# Reading a Helical Interface: Single and Paired Changes in a Minibinder Against a HEAT Repeat Protein

## The target and its site

The target was a HEAT repeat domain-containing protein from Mesoaciditogaceae; the sequence used may be only one domain of it. HEAT repeats are pairs of helices that stack side by side into an elongated scaffold.

Target sequence: MEEREKIVKRIVEEKGESAIPILIELLFDNDPQTAEIASDALIELDSCDQLVKRLDKEIRSAERTLGIFYIADIIGEKKCKGAFENLKKLLDFVQDEREALIIHGALLKFGFKESEKYLLYELENDPYMEELVMDVAIELSSSNNPEVIKALSKKAEEHPELVDVIQIMCEREPSLFELLPENIREKIE

The binder was a minibinder of 85 residues built mainly from short helices.

Starting binder sequence: SFPPNSPEGRLERLLERRYFRAMGLEPPSDEDEEYSDLVDEFLDSPEFQEALESLGPGSFSQLLAMSRRFVARKRAERGDDDDDD

Co-folded model of the target and the binder:
Amino acid sequence: MEEREKIVKRIVEEKGESAIPILIELLFDNDPQTAEIASDALIELDSCDQLVKRLDKEIRSAERTLGIFYIADIIGEKKCKGAFENLKKLLDFVQDEREALIIHGALLKFGFKESEKYLLYELENDPYMEELVMDVAIELSSSNNPEVIKALSKKAEEHPELVDVIQIMCEREPSLFELLPENIREKIE
Amino acid sequence: SFPPNSPEGRLERLLERRYFRAMGLEPPSDEDEEYSDLVDEFLDSPEFQEALESLGPGSFSQLLAMSRRFVARKRAERGDDDDDD
Repeated sequence: MEEREKIVKRIVEEKGESAIPILIELLFDNDPQTAEIASDALIELDSCDQLVKRLDKEIRSAERTLGIFYIADIIGEKKCKGAFENLKKLLDFVQDEREALIIHGALLKFGFKESEKYLLYELENDPYMEELVMDVAIELSSSNNPEVIKALSKKAEEHPELVDVIQIMCEREPSLFELLPENIREKIE
Repeated sequence: SFPPNSPEGRLERLLERRYFRAMGLEPPSDEDEEYSDLVDEFLDSPEFQEALESLGPGSFSQLLAMSRRFVARKRAERGDDDDDD
């Protein structure tokens, strides 16, 4: 276990929920490993109220930092109550396609249909896409919408690696397996 | 394709972590077992426990520095050389 991870784990063991404010500050650290380790710890803690409060503060400041996208990621994973409207406001802060994927992916975990449409459009229209097709598929993977798995199945004809995403979707929601074309079904079974 | 500490590189790392999480996979890791054991010794030390009593802003950076100094001292006391391997 990496040294930063060991230190964070011990802080959480000793301080419990009292560690949350320090961990939130680490999301804004210049070292990416530090921010990533703090993010993992915050996912496992009862951190939603404090993360939602911090997100509101960052939006009000109008200063754009990468820490905001770590907060959005965690909020999406935990489906933090009260975060939805501020997550939508983060779309106004997006300056990069990767930021867009993170925010739309988080919004889709809340069931936001406009983000599903955005991600489907990106999957189907490849404007930048050799590098990001798997990332778009991963963000879509939280959806049980039949249109999503059908679009993924069609795209997998050009991008066989997407079969792995289709498989995890079917493991979570077995009824989706019945929607797969035969050539995709064979690769999973 | 981006420097790891650049804004773009950090976003790529975040998307990669979202991939591993969605797939139920563990990211790759390297581990020096001797170094790891010395970090565990620091975490059990009175120095670590005392620092936890005043945990606040900047404490993580301080604790990391303390850990690294502790490990360096212990390796020097053992006379260990990385060339033993």

Every structure here, and every gain, loss or tie in rank, was computed rather than measured. Whether any of these designs binds in reality is unknown.

The site had three kinds of surface. The first was acidic: target residues E36, D40, D73, E77 and E139 faced the binder's first helix, which answered with R13, R17, R18 and R21. The second was greasy. Target L66, F69, Y70 and I102 received binder L11, L14 and L15, while target I7, V8, I11 and L26 received binder F60, L63 and L64 from the fourth helix. The third was basic: target K6 and R10 met binder D40 and D44 on the second helix. The starting design therefore already matched charge with opposite charge and grease with grease.

Each step below tried its changes on the incumbent, the best design up to that point.

## Step 1: Y19E/D40I

Binder Y19, on helix 1, became glutamate, and binder D40, on helix 2, became isoleucine. The pair ranked worse, and the incumbent stayed. Y19 had rested against target M134 and I138; E19 still reached both, but brought its negative charge close to target D135. D40 had formed a salt bridge with target K6, and I40 could only lie against that lysine. A likely reason is charge: one change added a repulsion and the other removed an attraction.

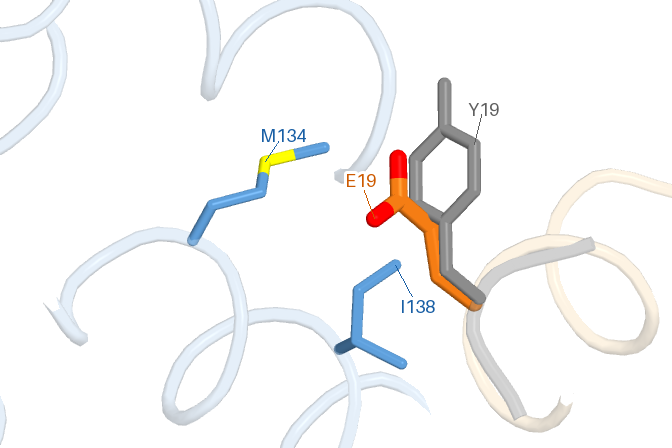
Close-up of Y19E with target residues M134 and I138, the old side chain in gray, the new one in orange and the target's residues in blue. Each close-up shows one of several predicted models, with close polar atoms joined by dashes; a bond that most other predictions lack is treated as absent in the text.

## Step 2: R10P/L14I

Two helix 1 residues changed: binder R10 to proline and L14 to isoleucine. The result ranked about level with the incumbent, which was kept. R10's side chain had hydrogen-bonded to the backbone of target D29 and N30 and lain against P32 and L66; P10 kept only the L66 contact. I14 still touched target F69, Y70, D73 and I102, as L14 had. Isoleucine is about as large and greasy as leucine, which probably explains why that pocket stayed filled. Nearby, binder L11 gained contacts with target F69 and I102, which may have offset some of what R10 gave up.

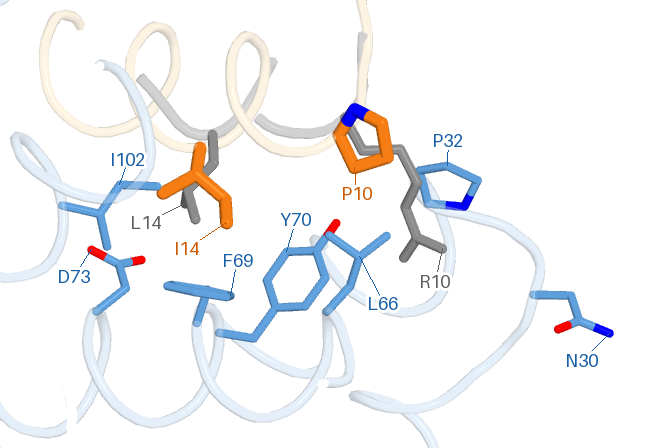
Close-up of L14I and R10P with target residues N30, P32, L66, F69, Y70, D73 and I102.

## Step 3: R21N/L55K

Binder R21, on helix 1, became asparagine, and L55, in a loop, became lysine. This design ranked far worse, so the incumbent stood. R21 had made salt bridges with target D73 and E77, and L55 had sat against target K15 and I22. The model gave no dependable placement for either replacement, so their new contacts cannot be read. The chemistry suggests a reason: asparagine has no charge to offer the two acids, and lysine puts a positive charge where a greasy side chain had neighbored target K15.

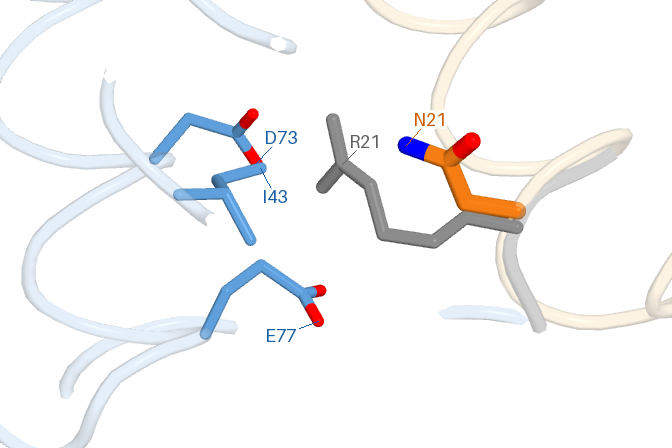
Close-up of R21N with target residues I43, D73 and E77.

## Step 4: R10H/F60N

Here binder R10 became histidine and F60, on helix 4, became asparagine. The pair ranked far worse and was not adopted. H10 kept much of the arginine's role, with a hydrogen bond to the backbone of target N30, contacts with P32 and L66, and a new hydrogen bond to Y70. F60 had been wedged among target R4, I7, V8, L26 and T34; N60 reached only L26 and T34. The loss at position 60 looks the likelier cause, since a small polar side chain fills a greasy pocket poorly, but the two changes were not separated.

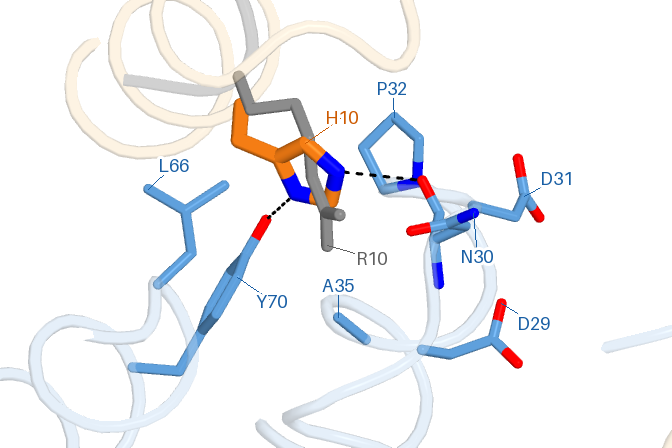
Close-up of R10H with target residues D29, N30, D31, P32, A35, L66 and Y70.

## Step 5: R13D/R21E

Both changes reversed a charge on helix 1: binder R13 became aspartate and R21 became glutamate. The design ranked worse, leaving the incumbent in place. R13 had paired with target E36 while touching P32; D13 kept only the P32 contact. R21's salt bridges to target D73 and E77 vanished, and E21 instead sat near the like charges of target D40 and D73. Acid facing acid is the probable reason.

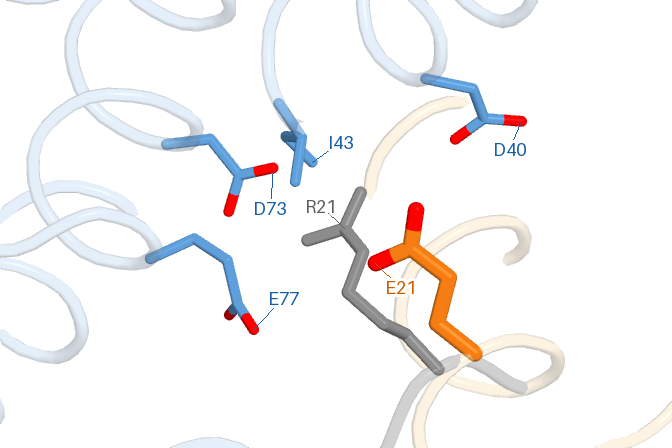
Close-up of R21E with target residues D40, I43, D73 and E77.

## Step 6: D44E/P57V

Binder D44, on helix 2, became glutamate, and P57, in a loop, became valine. The outcome was about even with the incumbent, which was retained. D44 had made a salt bridge with target R10, and E44 made the same one. P57 had only grazed target I22, while V57 rested against target E25. Keeping the negative charge at 44 probably kept that part of the interface intact.

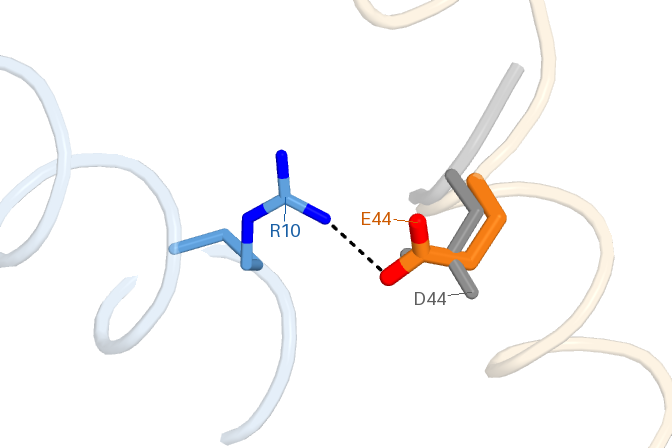
Close-up of D44E with target residue R10.

## Step 7: R10P/S36Q

R10P returned, this time with binder S36, on helix 2, changed to glutamine. The pair ranked far worse, and the incumbent stayed. P10 again kept only target L66. S36 had hydrogen-bonded to target K6; Q36 did so too, through its backbone as well, and also touched target E2. Elsewhere, binder L43 lost its contact with target R10. These contacts do not explain so large a drop. Because R10P had roughly tied alongside L14I, suspicion falls on S36Q, without proof.

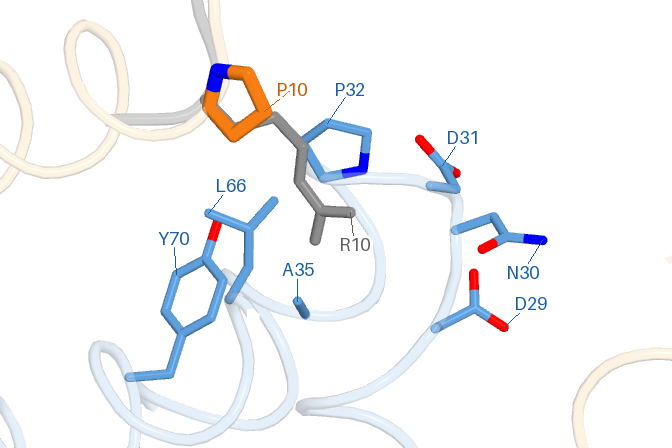
Close-up of R10P, from the design that also carried S36Q, with target residues D29, N30, D31, P32, A35, L66 and Y70.

## Step 8: R10P/E33P

R10P was tried once more, now with binder E33, on helix 2, also changed to proline. It ranked worse than the incumbent and was set aside. P10 behaved as before, touching target L66 alone. Position 33 had no lasting contact with the target before or after, so the interface offers no direct account of its effect. Proline often fits poorly within a helix, so the cost may have lain in the binder's own fold.

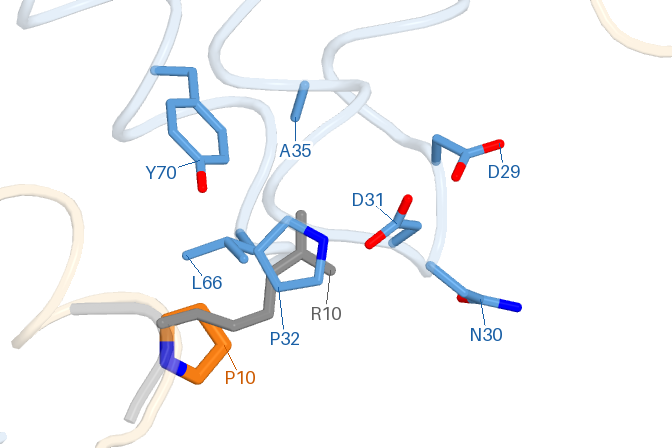
Close-up of R10P, from the design that also carried E33P, with target residues D29, N30, D31, P32, A35, L66 and Y70.

## Step 9: L15Q/L64W

Binder L15, on helix 1, became glutamine, and L64, on helix 4, became tryptophan. The design ranked far worse, and the incumbent was unchanged. L15 had lain against target R98, I102 and D135, and L64 against target E3, R4 and I7. Neither new side chain was placed reliably. One plausible reading is that both lost their fit, glutamine by being polar and tryptophan by being bulky.

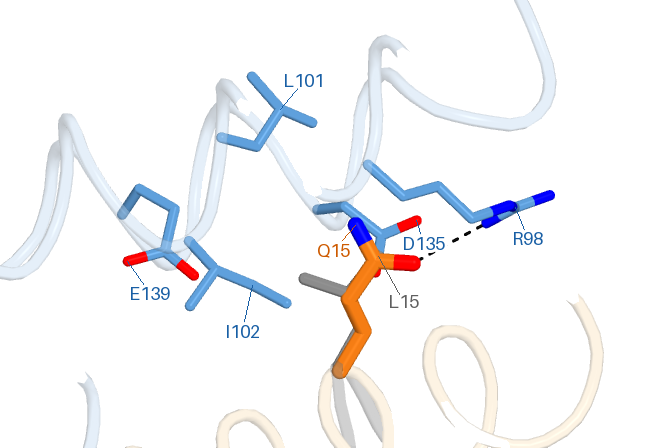
Close-up of L15Q with target residues R98, L101, I102, D135 and E139.

## Step 10: Y19W/R68N

Binder Y19 became tryptophan and R68, on helix 4, became asparagine. Together they ranked worse, so neither was carried forward. W19 kept the contacts with target M134 and I138. R68 had formed a salt bridge with target E3, despite sitting near the like charge of target R4; N68 only just reached E3. The lost charge pair is the clearest deficit, though Y19W was not tested apart from it.

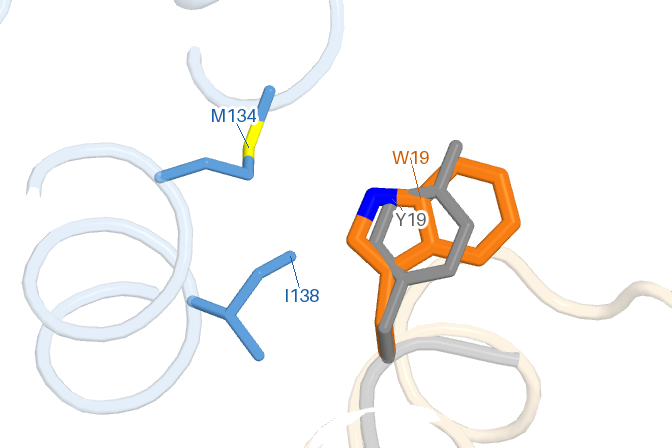
Close-up of Y19W with target residues M134 and I138.

## Step 11: L15N/L64W

L64W was repeated, with binder L15 now changed to asparagine. The pair ranked far worse, and the incumbent held. As in step 9, neither new side chain had a trustworthy position. A second polar residue at 15 gave the same result, but L64W was present both times, so the blame cannot be divided.

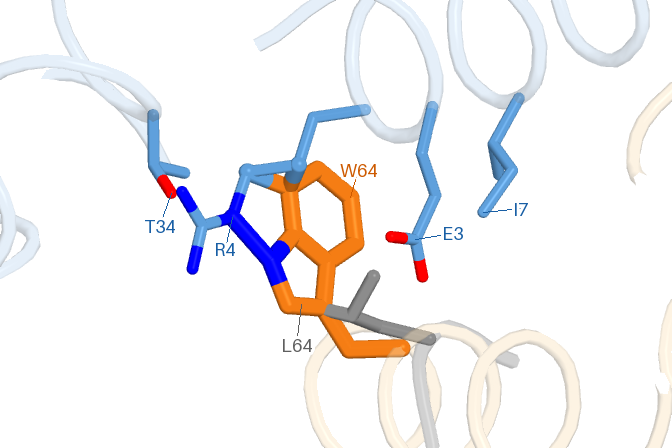
Close-up of L64W with target residues E3, R4, I7 and T34.

## Step 12: A22V/F60L

Binder A22, on helix 1, became valine, and F60 became leucine. This version ranked worse and was not kept. V22 still touched target I138, as A22 had. L60 stayed against target R4, I7, V8 and L26 but lost T34. Leucine is greasy but lacks phenylalanine's flat ring, so it may have filled the pocket less fully; the valine could also have contributed.

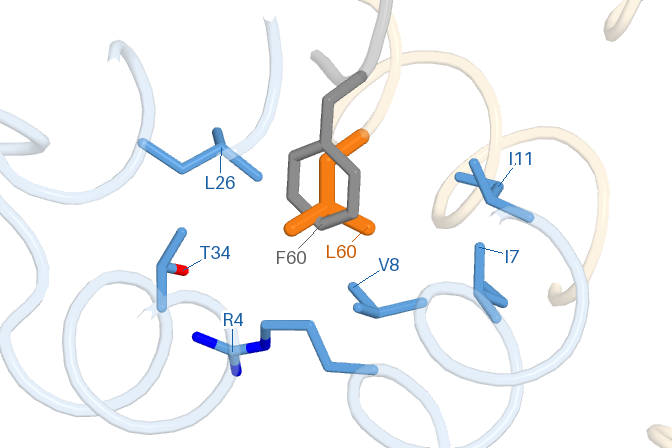
Close-up of F60L with target residues R4, I7, V8, I11, L26 and T34.

## Step 13: R18K/D32S

Binder R18, on helix 1, became lysine, and D32, in a loop, became serine. The design ranked better and became the new incumbent, so both changes were carried forward. K18 preserved the salt bridges to target D73 and E139, though it also came near the like charge of target K109. Position 32 had no lasting target contact either way. Several greasy contacts elsewhere were lost, including binder M23 with target I138, so the contacts do not explain the gain.

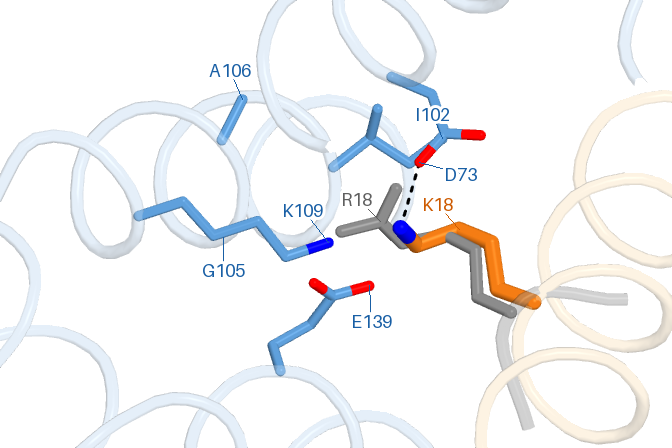
Close-up of R18K with target residues D73, I102, G105, A106, K109 and E139.

## Step 14: L11N/R13L

On the new incumbent, binder L11 became asparagine and R13 became leucine, both on helix 1. The pair ranked worse, and the incumbent remained. L11 had touched target L66, D96, R98 and E99; N11 touched R98 and I102 and hydrogen-bonded to E99. L13 still met target P32 but could not pair with E36. The likely reason is a double mismatch: a polar side chain replaced a greasy one, and a greasy one replaced a charge.

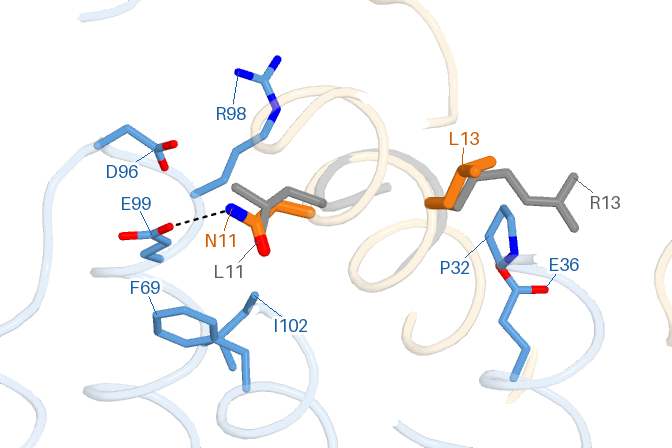
Close-up of L11N and R13L with target residues P32, E36, F69, D96, R98, E99 and I102.

## Step 15: E16R/S29N

Binder E16, on helix 1, became arginine, and S29, in a loop, became asparagine. The design ranked better and replaced the incumbent, with both changes kept. Position 16 made no lasting target contact before or after. S29 had hydrogen-bonded to target E2, while N29 lay against it instead. Nearby, binder R13 gained contact with target E36, and binder L55 with target I11. Swapping a negative for a positive charge on the helix that faces the target's acids may have helped at a distance, but the two changes were not separated.

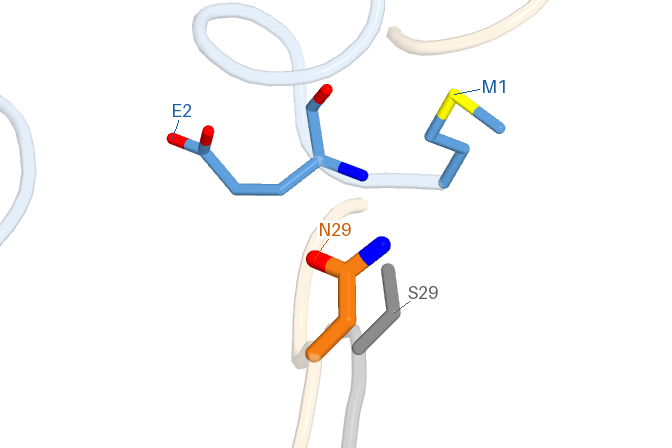
Close-up of S29N with target residues M1 and E2.

## The final design

The best design was the one from step 15. It carried R18K, D32S, E16R and S29N, and ranked far better than the start.

Final binder sequence: SFPPNSPEGRLERLLRRKYFRAMGLEPPNDESEEYSDLVDEFLDSPEFQEALESLGPGSFSQLLAMSRRFVARKRAERGDDDDDD

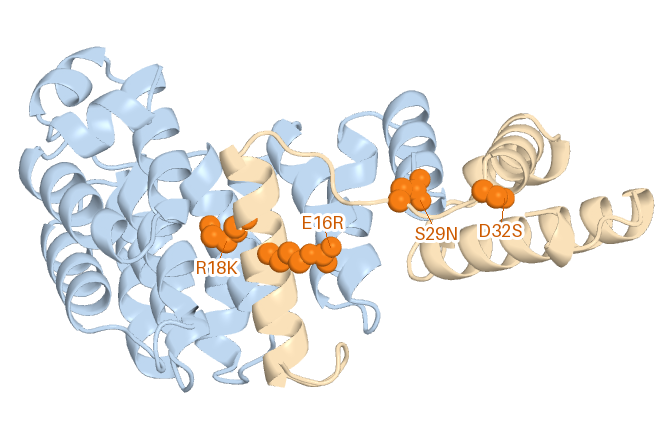
The whole final complex, with the target in pale blue, the binder in pale orange and the side chains that differ from the start as orange spheres.

## What this target wants from a binder

The predictions favored positive charge along the side of helix 1 that faces target E36, D40, D73, E77 and E139. Binder positions 13, 17, 18 and 21 carried that role. Lysine served at 18, while every design that lost the charge at 13 or 21 ranked worse, always with a second change present. On helix 2 the preference was reversed: an acid at 40 and 44 suited target K6 and R10, and glutamate did as well as aspartate at 44.

Between these charges, the predictions favored greasy side chains. Leucine at 11 and 15 and leucine or isoleucine at 14 suited the surface around target L66, F69, Y70 and I102. Phenylalanine at 60 suited the pocket formed by target I7, V8 and L26; asparagine and leucine there both appeared in lower-ranked pairs. Leucine at 55 and 64 was also the safer choice, as was tyrosine at 19.

Some positions remained uncertain. Arginine at 10 made many contacts, yet proline there once roughly tied, so its value depended on its partners or was modest. Serine at 36 and arginine at 68 are best left alone, on evidence from paired changes only. The gains at 16, 18, 29 and 32 also came in pairs, and contacts explained them only in part.

The things to avoid were acids facing the target's acids, polar side chains in its greasy pockets, and added prolines in the binder's helices without a clear reason.